User: Which surface of the target, a VapC family toxin from a Nevskiaceae type II toxin-antitoxin system, does this nanobody cover?

Target: MAVAVVDCSAFIACTLPDERPPPALPQALARVDFVVPALWPTEVANALWVALRKGRADDITLEVARRSLRSRTIEIEPSSIDRSLGDTLALAQRHQLTVYDASYLELALRRRIPLATLDEALAAAAAKVGVARL

Starting nanobody: QVQLVESGGGLVQAGGSLRLSCAASGSTSNIELTGWYRQAPGKQRELVAAIFDGDFLYYADSVKGRFTLSRDNAKNTVYLQMNSLKPEDTAVYYCNVWDGTWYWGQGTQVTVSS

Expert: It covers the target helix bearing Ile60, Glu63, Val64 and Arg67, and a neighbouring patch formed by Cys14 through Pro17 and Pro26. The binder's CDR1, CDR2 and nearby framework gather around Ile60, while CDR3 reaches both Val64 and the neighbouring patch. Numbering is sequential along each chain and follows no antibody scheme. All structures and binding effects here are computed, not measured.

User: What does Y58H in CDR2 do?

Expert: This design is predicted to bind more tightly than the starting nanobody, so it becomes the parent on which further substitutions are made. Histidine rests against target Ile60 just as tyrosine does. Its ring is smaller and more polar, but the contacts do not explain the gain.

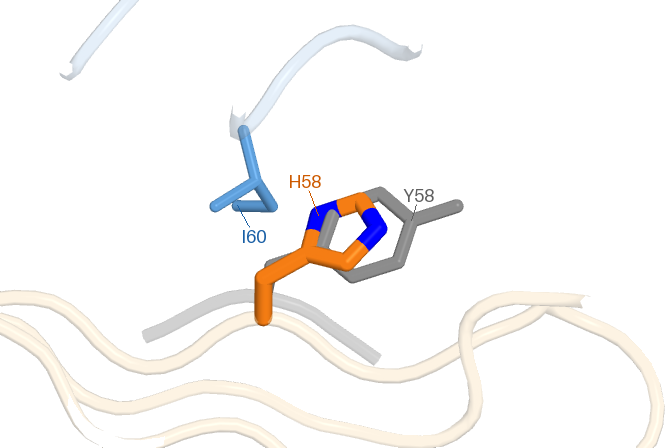
Y58H beside target Ile60, with the old side chain in gray, the new one in orange and target residues in blue. The close-ups each come from a single predicted structure, whose polar contacts are dashed; the text goes by what most predictions agree on, which may be fewer bonds.

User: And T101F, in CDR3?

Expert: It is predicted to bind much more weakly, so Thr101 stays. Phenylalanine keeps threonine's contact with target Pro26 and adds Pro21. However, binder Trp98 loses its hydrogen bond to the target's Cys14 backbone and its contact with Ser68, and binder Trp102 leaves target Leu16. The bulky ring may unseat the surrounding loop.

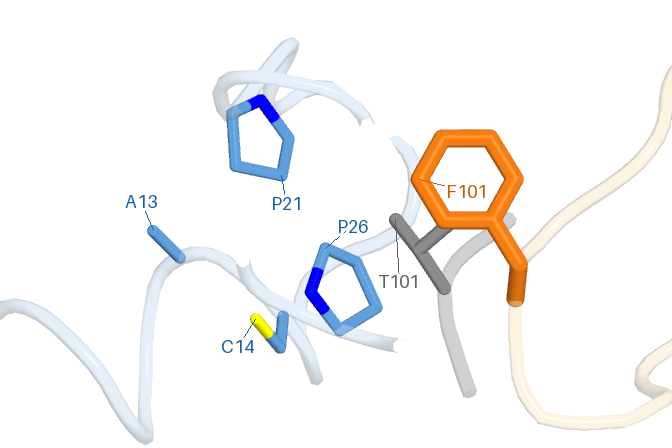
T101F with target Ala13, Cys14, Pro21 and Pro26.

User: How does L33V in CDR1 fare?

Expert: Tighter binding is predicted, and Val33 joins His58 in the parent. Leucine sits against target Ile60, whereas the shorter valine only grazes Ile60 and Val64. A compact hydrophobic side chain may leave its neighbours more room to settle on the helix.

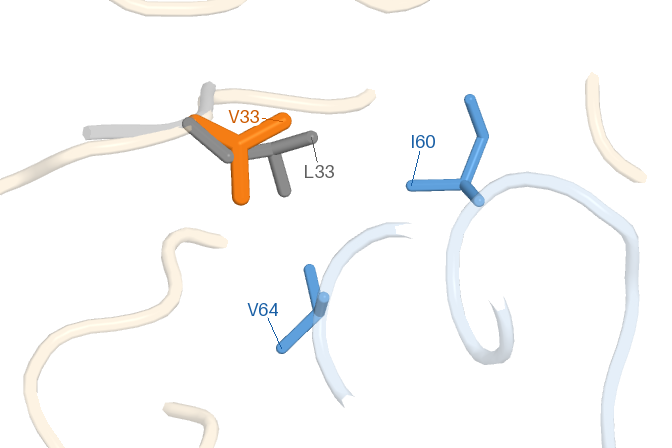
L33V with target Ile60 and Val64.

User: What about F52T+W102M, in CDR2 and CDR3?

Expert: The pair is predicted to bind far more weakly and is dropped. In the parent, Phe52 covers target Ile60, Glu63 and Arg67, while Trp102 hydrogen-bonds to the target's Thr15 backbone and lies against Leu16, Pro17 and Val64. The variant cannot be placed reliably, so its contacts are unknown. Losing both aromatic surfaces is a plausible cause, but their shares cannot be separated.

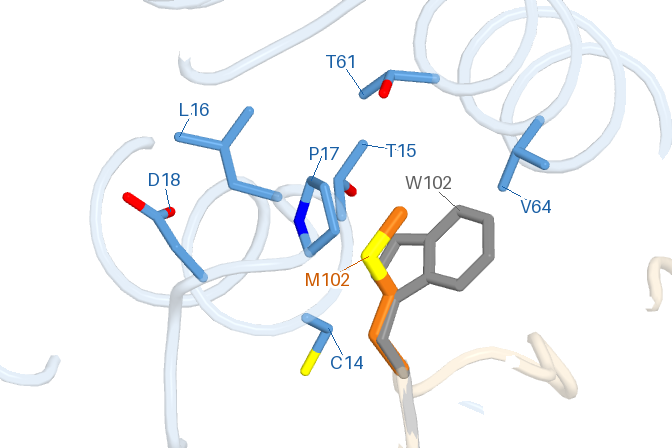
W102M, with the variant laid onto the parent's pose, among target Cys14, Thr15, Leu16, Pro17, Asp18, Thr61 and Val64.

User: What happens with F56E in CDR2?

Expert: The design is predicted to bind more tightly and becomes the parent. Phenylalanine has no lasting contact with the target, but glutamate forms a salt bridge with target Arg67. Binder Asp53 now pairs with that arginine too, and binder Gln44 meets target Gly55. Negative charge near the positive arginine probably helps.

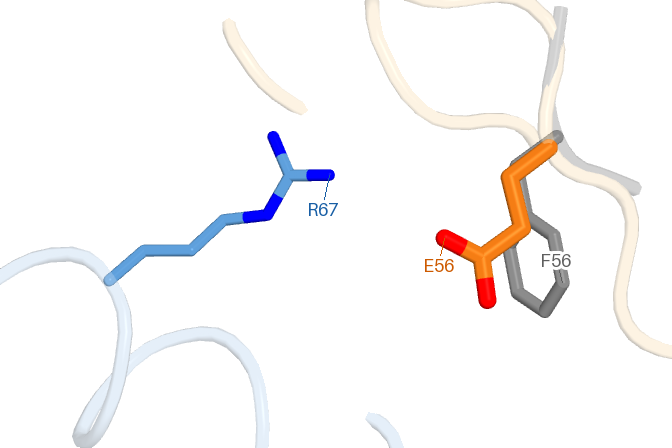
F56E with target Arg67.

User: And N96E in CDR3?

Expert: Predicted binding is much weaker, so the parent keeps Asn96. Either side chain only brushes target Pro17, and the differences lie in the binder's framework. Tyr37 loses its hydrogen bond to target Asp58, and Gln44 leaves target Gly55. Trp104 gains contact with target Arg20 but loses its hydrogen bond to the Pro17 backbone. The longer, charged side chain may disturb how this face sits.

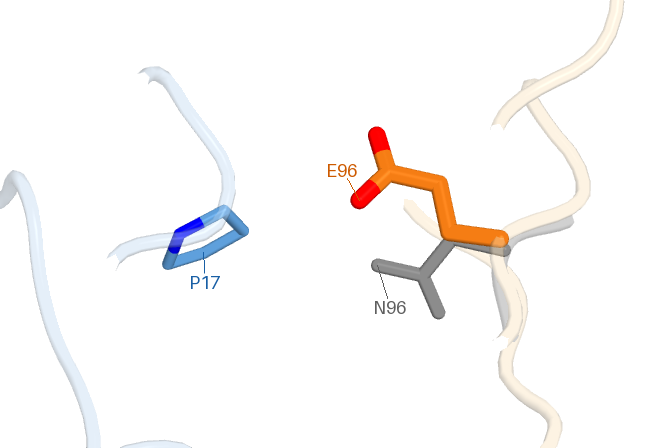
N96E with target Pro17.

User: What does F52I do in CDR2?

Expert: It is predicted to bind more weakly and is not kept. Isoleucine still meets target Ile60 and Glu63 but lacks phenylalanine's contact with Arg67. Binder Glu32 gains a salt bridge to that arginine, while binder Trp98 loses its hydrogen bond to target Cys14. Hydrophobicity alone seems not to replace a broad ring.

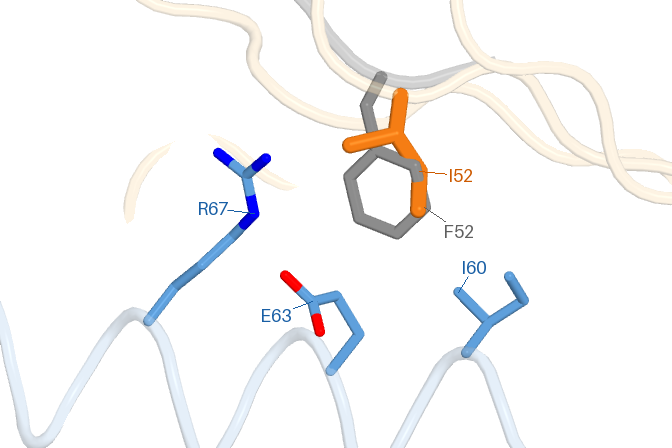
F52I with target Ile60, Glu63 and Arg67.

User: And F52K?

Expert: With lysine, the nanobody is predicted to bind far more weakly, so Phe52 stays. Contact with target Ile60 and Glu63 survives, but contact with Arg67 goes. Binder Gln44, His58 and Trp98 also lose touch with target Gly55, Ile60 and Ser68, respectively. A positive charge near the arginine may compound the loss of the ring.

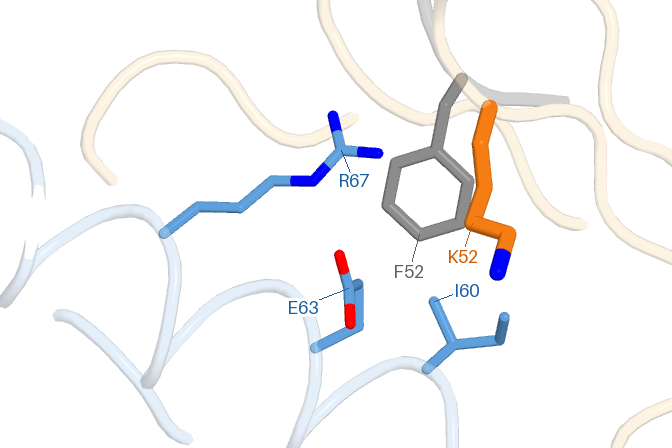
F52K with target Ile60, Glu63 and Arg67.

User: How about D53F, next along CDR2?

Expert: Predicted binding is essentially unchanged, and the parent keeps Asp53. Its salt bridge with target Arg67 gives way to a glancing contact from phenylalanine. That bridge appears dispensable here, perhaps because binder Glu56 still pairs with the arginine.

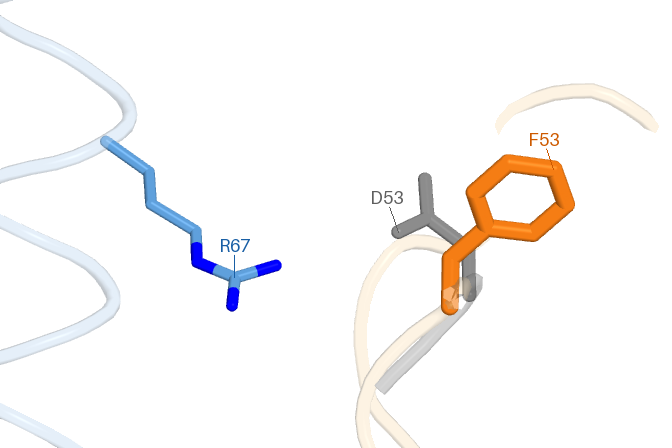
D53F with target Arg67.

User: What comes of F52Q?

Expert: This design is predicted to bind much more weakly and is set aside. Glutamine hydrogen-bonds to target Arg67 but gives up the ring's packing against Ile60, Glu63 and Arg67. As with isoleucine, binder Glu32 gains a salt bridge to the arginine and binder Trp98 loses its bond to target Cys14. The new polar contacts apparently cannot make up for the lost packing.

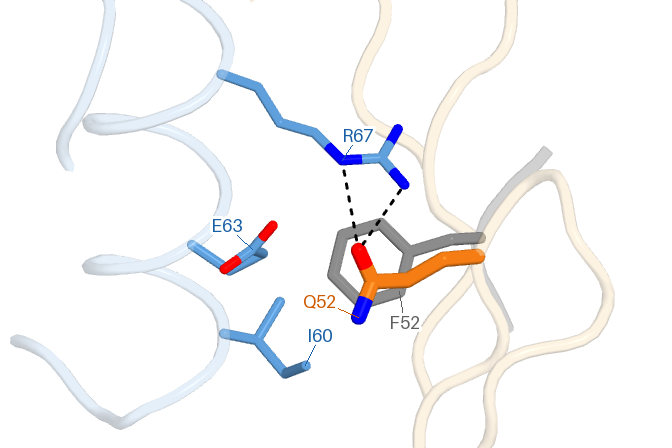
F52Q with target Ile60, Glu63 and Arg67.

User: What if V33L restores the original CDR1 residue?

Expert: The reversal is predicted to bind more weakly, so Val33 remains. Leucine replaces valine's light touch on target Ile60 and Val64 with firmer contact on Ile60, while binder Leu47 loses contact with target Asp58. This agrees with the earlier comparison and suggests that extra bulk here shifts the neighbours.

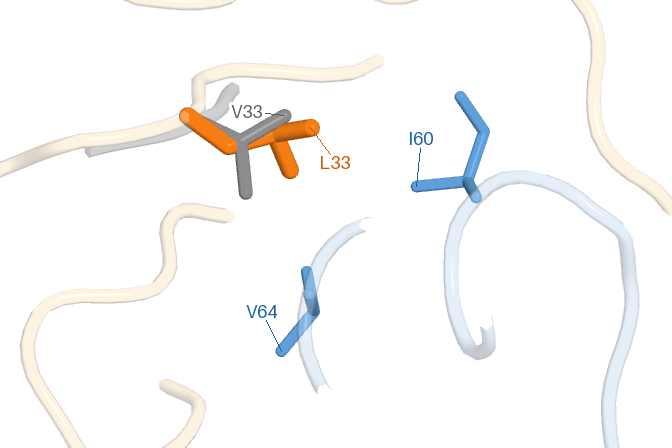
V33L with target Ile60 and Val64.

User: And V33A?

Expert: Weaker binding is predicted for alanine too, and valine stays. The light contacts with target Ile60 and Val64 disappear. Binder Phe52 reaches Val64, but binder Asp53 loses its bridge to target Arg67, and binder Glu56 comes near the like-charged target Glu63. Valine seems to offer a useful intermediate size.

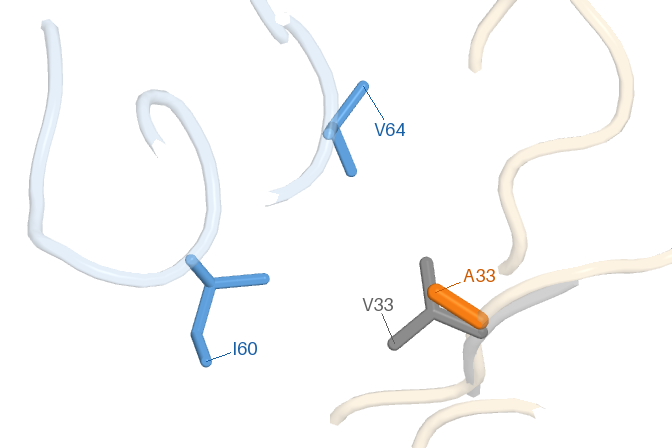
V33A with target Ile60 and Val64.

User: What does reversing the CDR2 substitution with H58Y do?

Expert: It is predicted to bind about as tightly as the parent, which retains His58. Both rings lie against target Ile60. Histidine's earlier advantage does not show in this background, and the contacts do not say why.

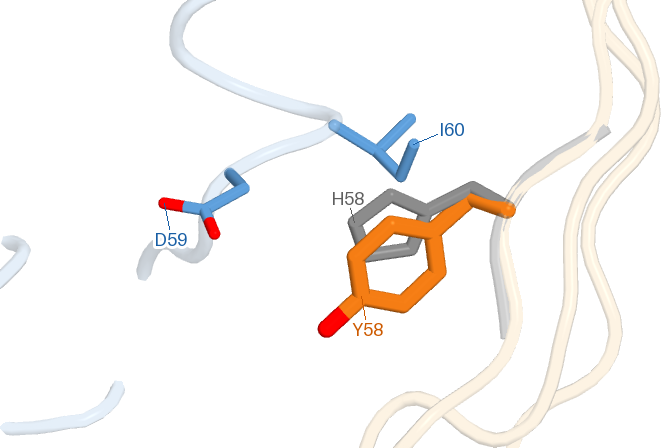
H58Y with target Asp59 and Ile60.

User: How does A50L+G100S, in CDR2 and CDR3, fare?

Expert: This pair is predicted to bind far more weakly and is discarded. Leucine meets target Ile60 as alanine does, and serine presses against target Pro26, where glycine only skims Cys14 and Pro26. Binder Trp98 gains packing with target Cys14 and Thr15 but loses its backbone hydrogen bond and its Ser68 contact. Binder Phe52 gains target Val64, while binder Leu47 loses target Asp58. Added bulk may rearrange the interface, though either substitution could be responsible.

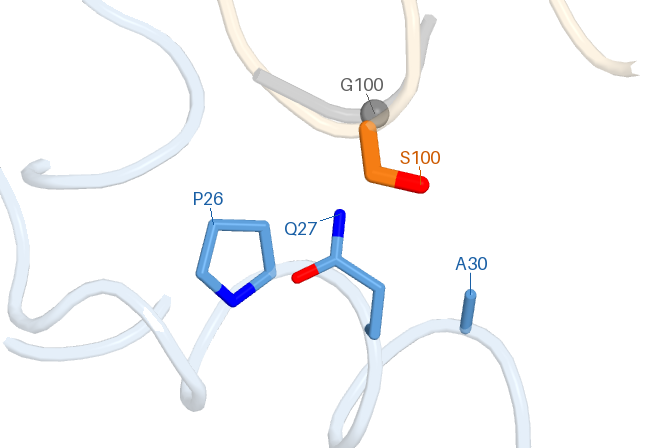
G100S with target Pro26, Gln27 and Ala30.

User: What about F52W?

Expert: The prediction is about level with the parent, so Phe52 stays. Tryptophan keeps the contacts with target Ile60, Glu63 and Arg67 and adds Val64, which supports a preference for an aromatic ring. Binder Glu32 pairs with target Arg67, and binder Val33 settles against Ile60. Binder Trp98 again loses its bond to target Cys14, so that loss alone probably does not explain the isoleucine and glutamine results.

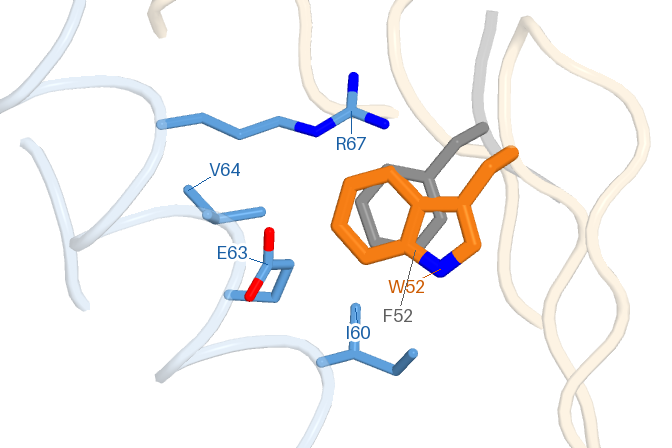
F52W with target Ile60, Glu63, Val64 and Arg67.

User: And G54D+W98H, in CDR2 and CDR3?

Expert: The design is predicted to bind more tightly, and both substitutions enter the parent. Asp54 forms a salt bridge with target Arg67, where glycine has no stable contact. His98 keeps tryptophan's hydrogen bond to the target's Cys14 backbone and its packing against Val64, though not Ser68. Binder Val33 and Phe52 also close onto Val64. Against that, binder Glu56 approaches the like-charged target Glu63, binder Gln44 loses target Lys54 and Gly55, and binder Leu47 loses target Asp58. The added charge or the smaller ring could help, but neither is isolated.

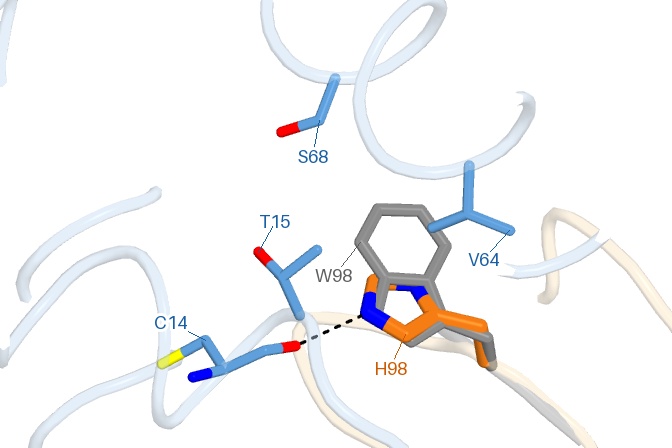
W98H with target Cys14, Thr15, Val64 and Ser68.

User: What does H98F do?

Expert: No appreciable change in binding is predicted, and His98 stays. Phenylalanine keeps the contact with target Val64 but cannot make histidine's hydrogen bond to Cys14, and binder Val33 loses its packing against Val64. That hydrogen bond therefore seems optional in this setting.

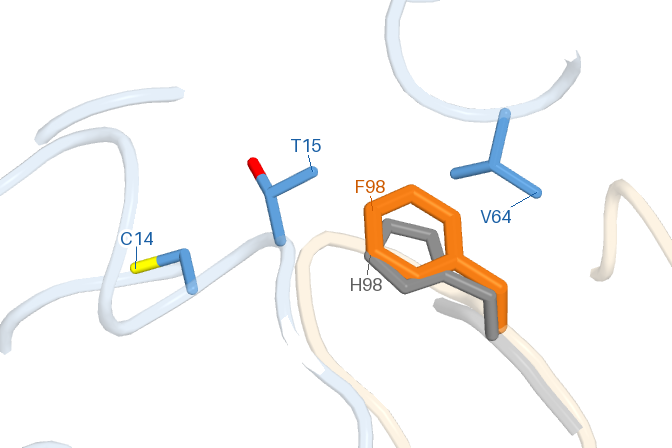
H98F with target Cys14, Thr15 and Val64.

User: Which design comes out best overall?

Expert: The one carrying L33V+G54D+F56E+Y58H+W98H. It is predicted to bind far more tightly than the starting nanobody, and its interface is modelled with confidence.

Final nanobody: QVQLVESGGGLVQAGGSLRLSCAASGSTSNIEVTGWYRQAPGKQRELVAAIFDDDELHYADSVKGRFTLSRDNAKNTVYLQMNSLKPEDTAVYYCNVHDGTWYWGQGTQVTVSS

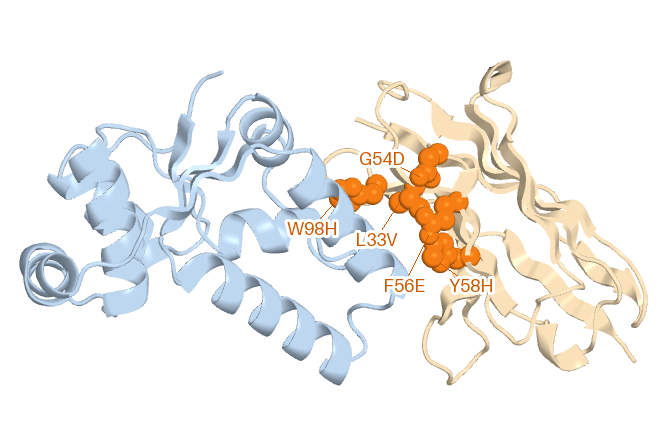
The whole final complex, with the target in pale blue, the binder in pale orange and the side chains that differ from the start as orange spheres.

User: So what does this target want from a binder?

Expert: The predictions favor close hydrophobic packing around target Ile60 and Val64, with negative charge beside Arg67. On the binder, that means an aromatic ring at position 52, either phenylalanine or tryptophan, and valine at 33, with Leu47, Ala50 and histidine or tyrosine at 58 surrounding Ile60. Among the acidic CDR2 residues, Glu56 has the clearest support, Asp54 is favored only as part of a pair, and Asp53 appears replaceable.

On the neighbouring patch, the favored design has binder Trp102 and Trp104 hydrogen-bonded to the target backbone at Thr15 and Pro17, while binder Tyr37 bonds to target Asp58, although none of these binder residues is varied alone. Binder position 98 accepts either histidine or phenylalanine against target Val64.

The predictions disfavor isoleucine, lysine or glutamine at binder position 52, leucine or alanine at 33, glutamate at 96 and phenylalanine at 101, as well as F52T+W102M and A50L+G100S. A new contact seems worth little when it unsettles the packing around it.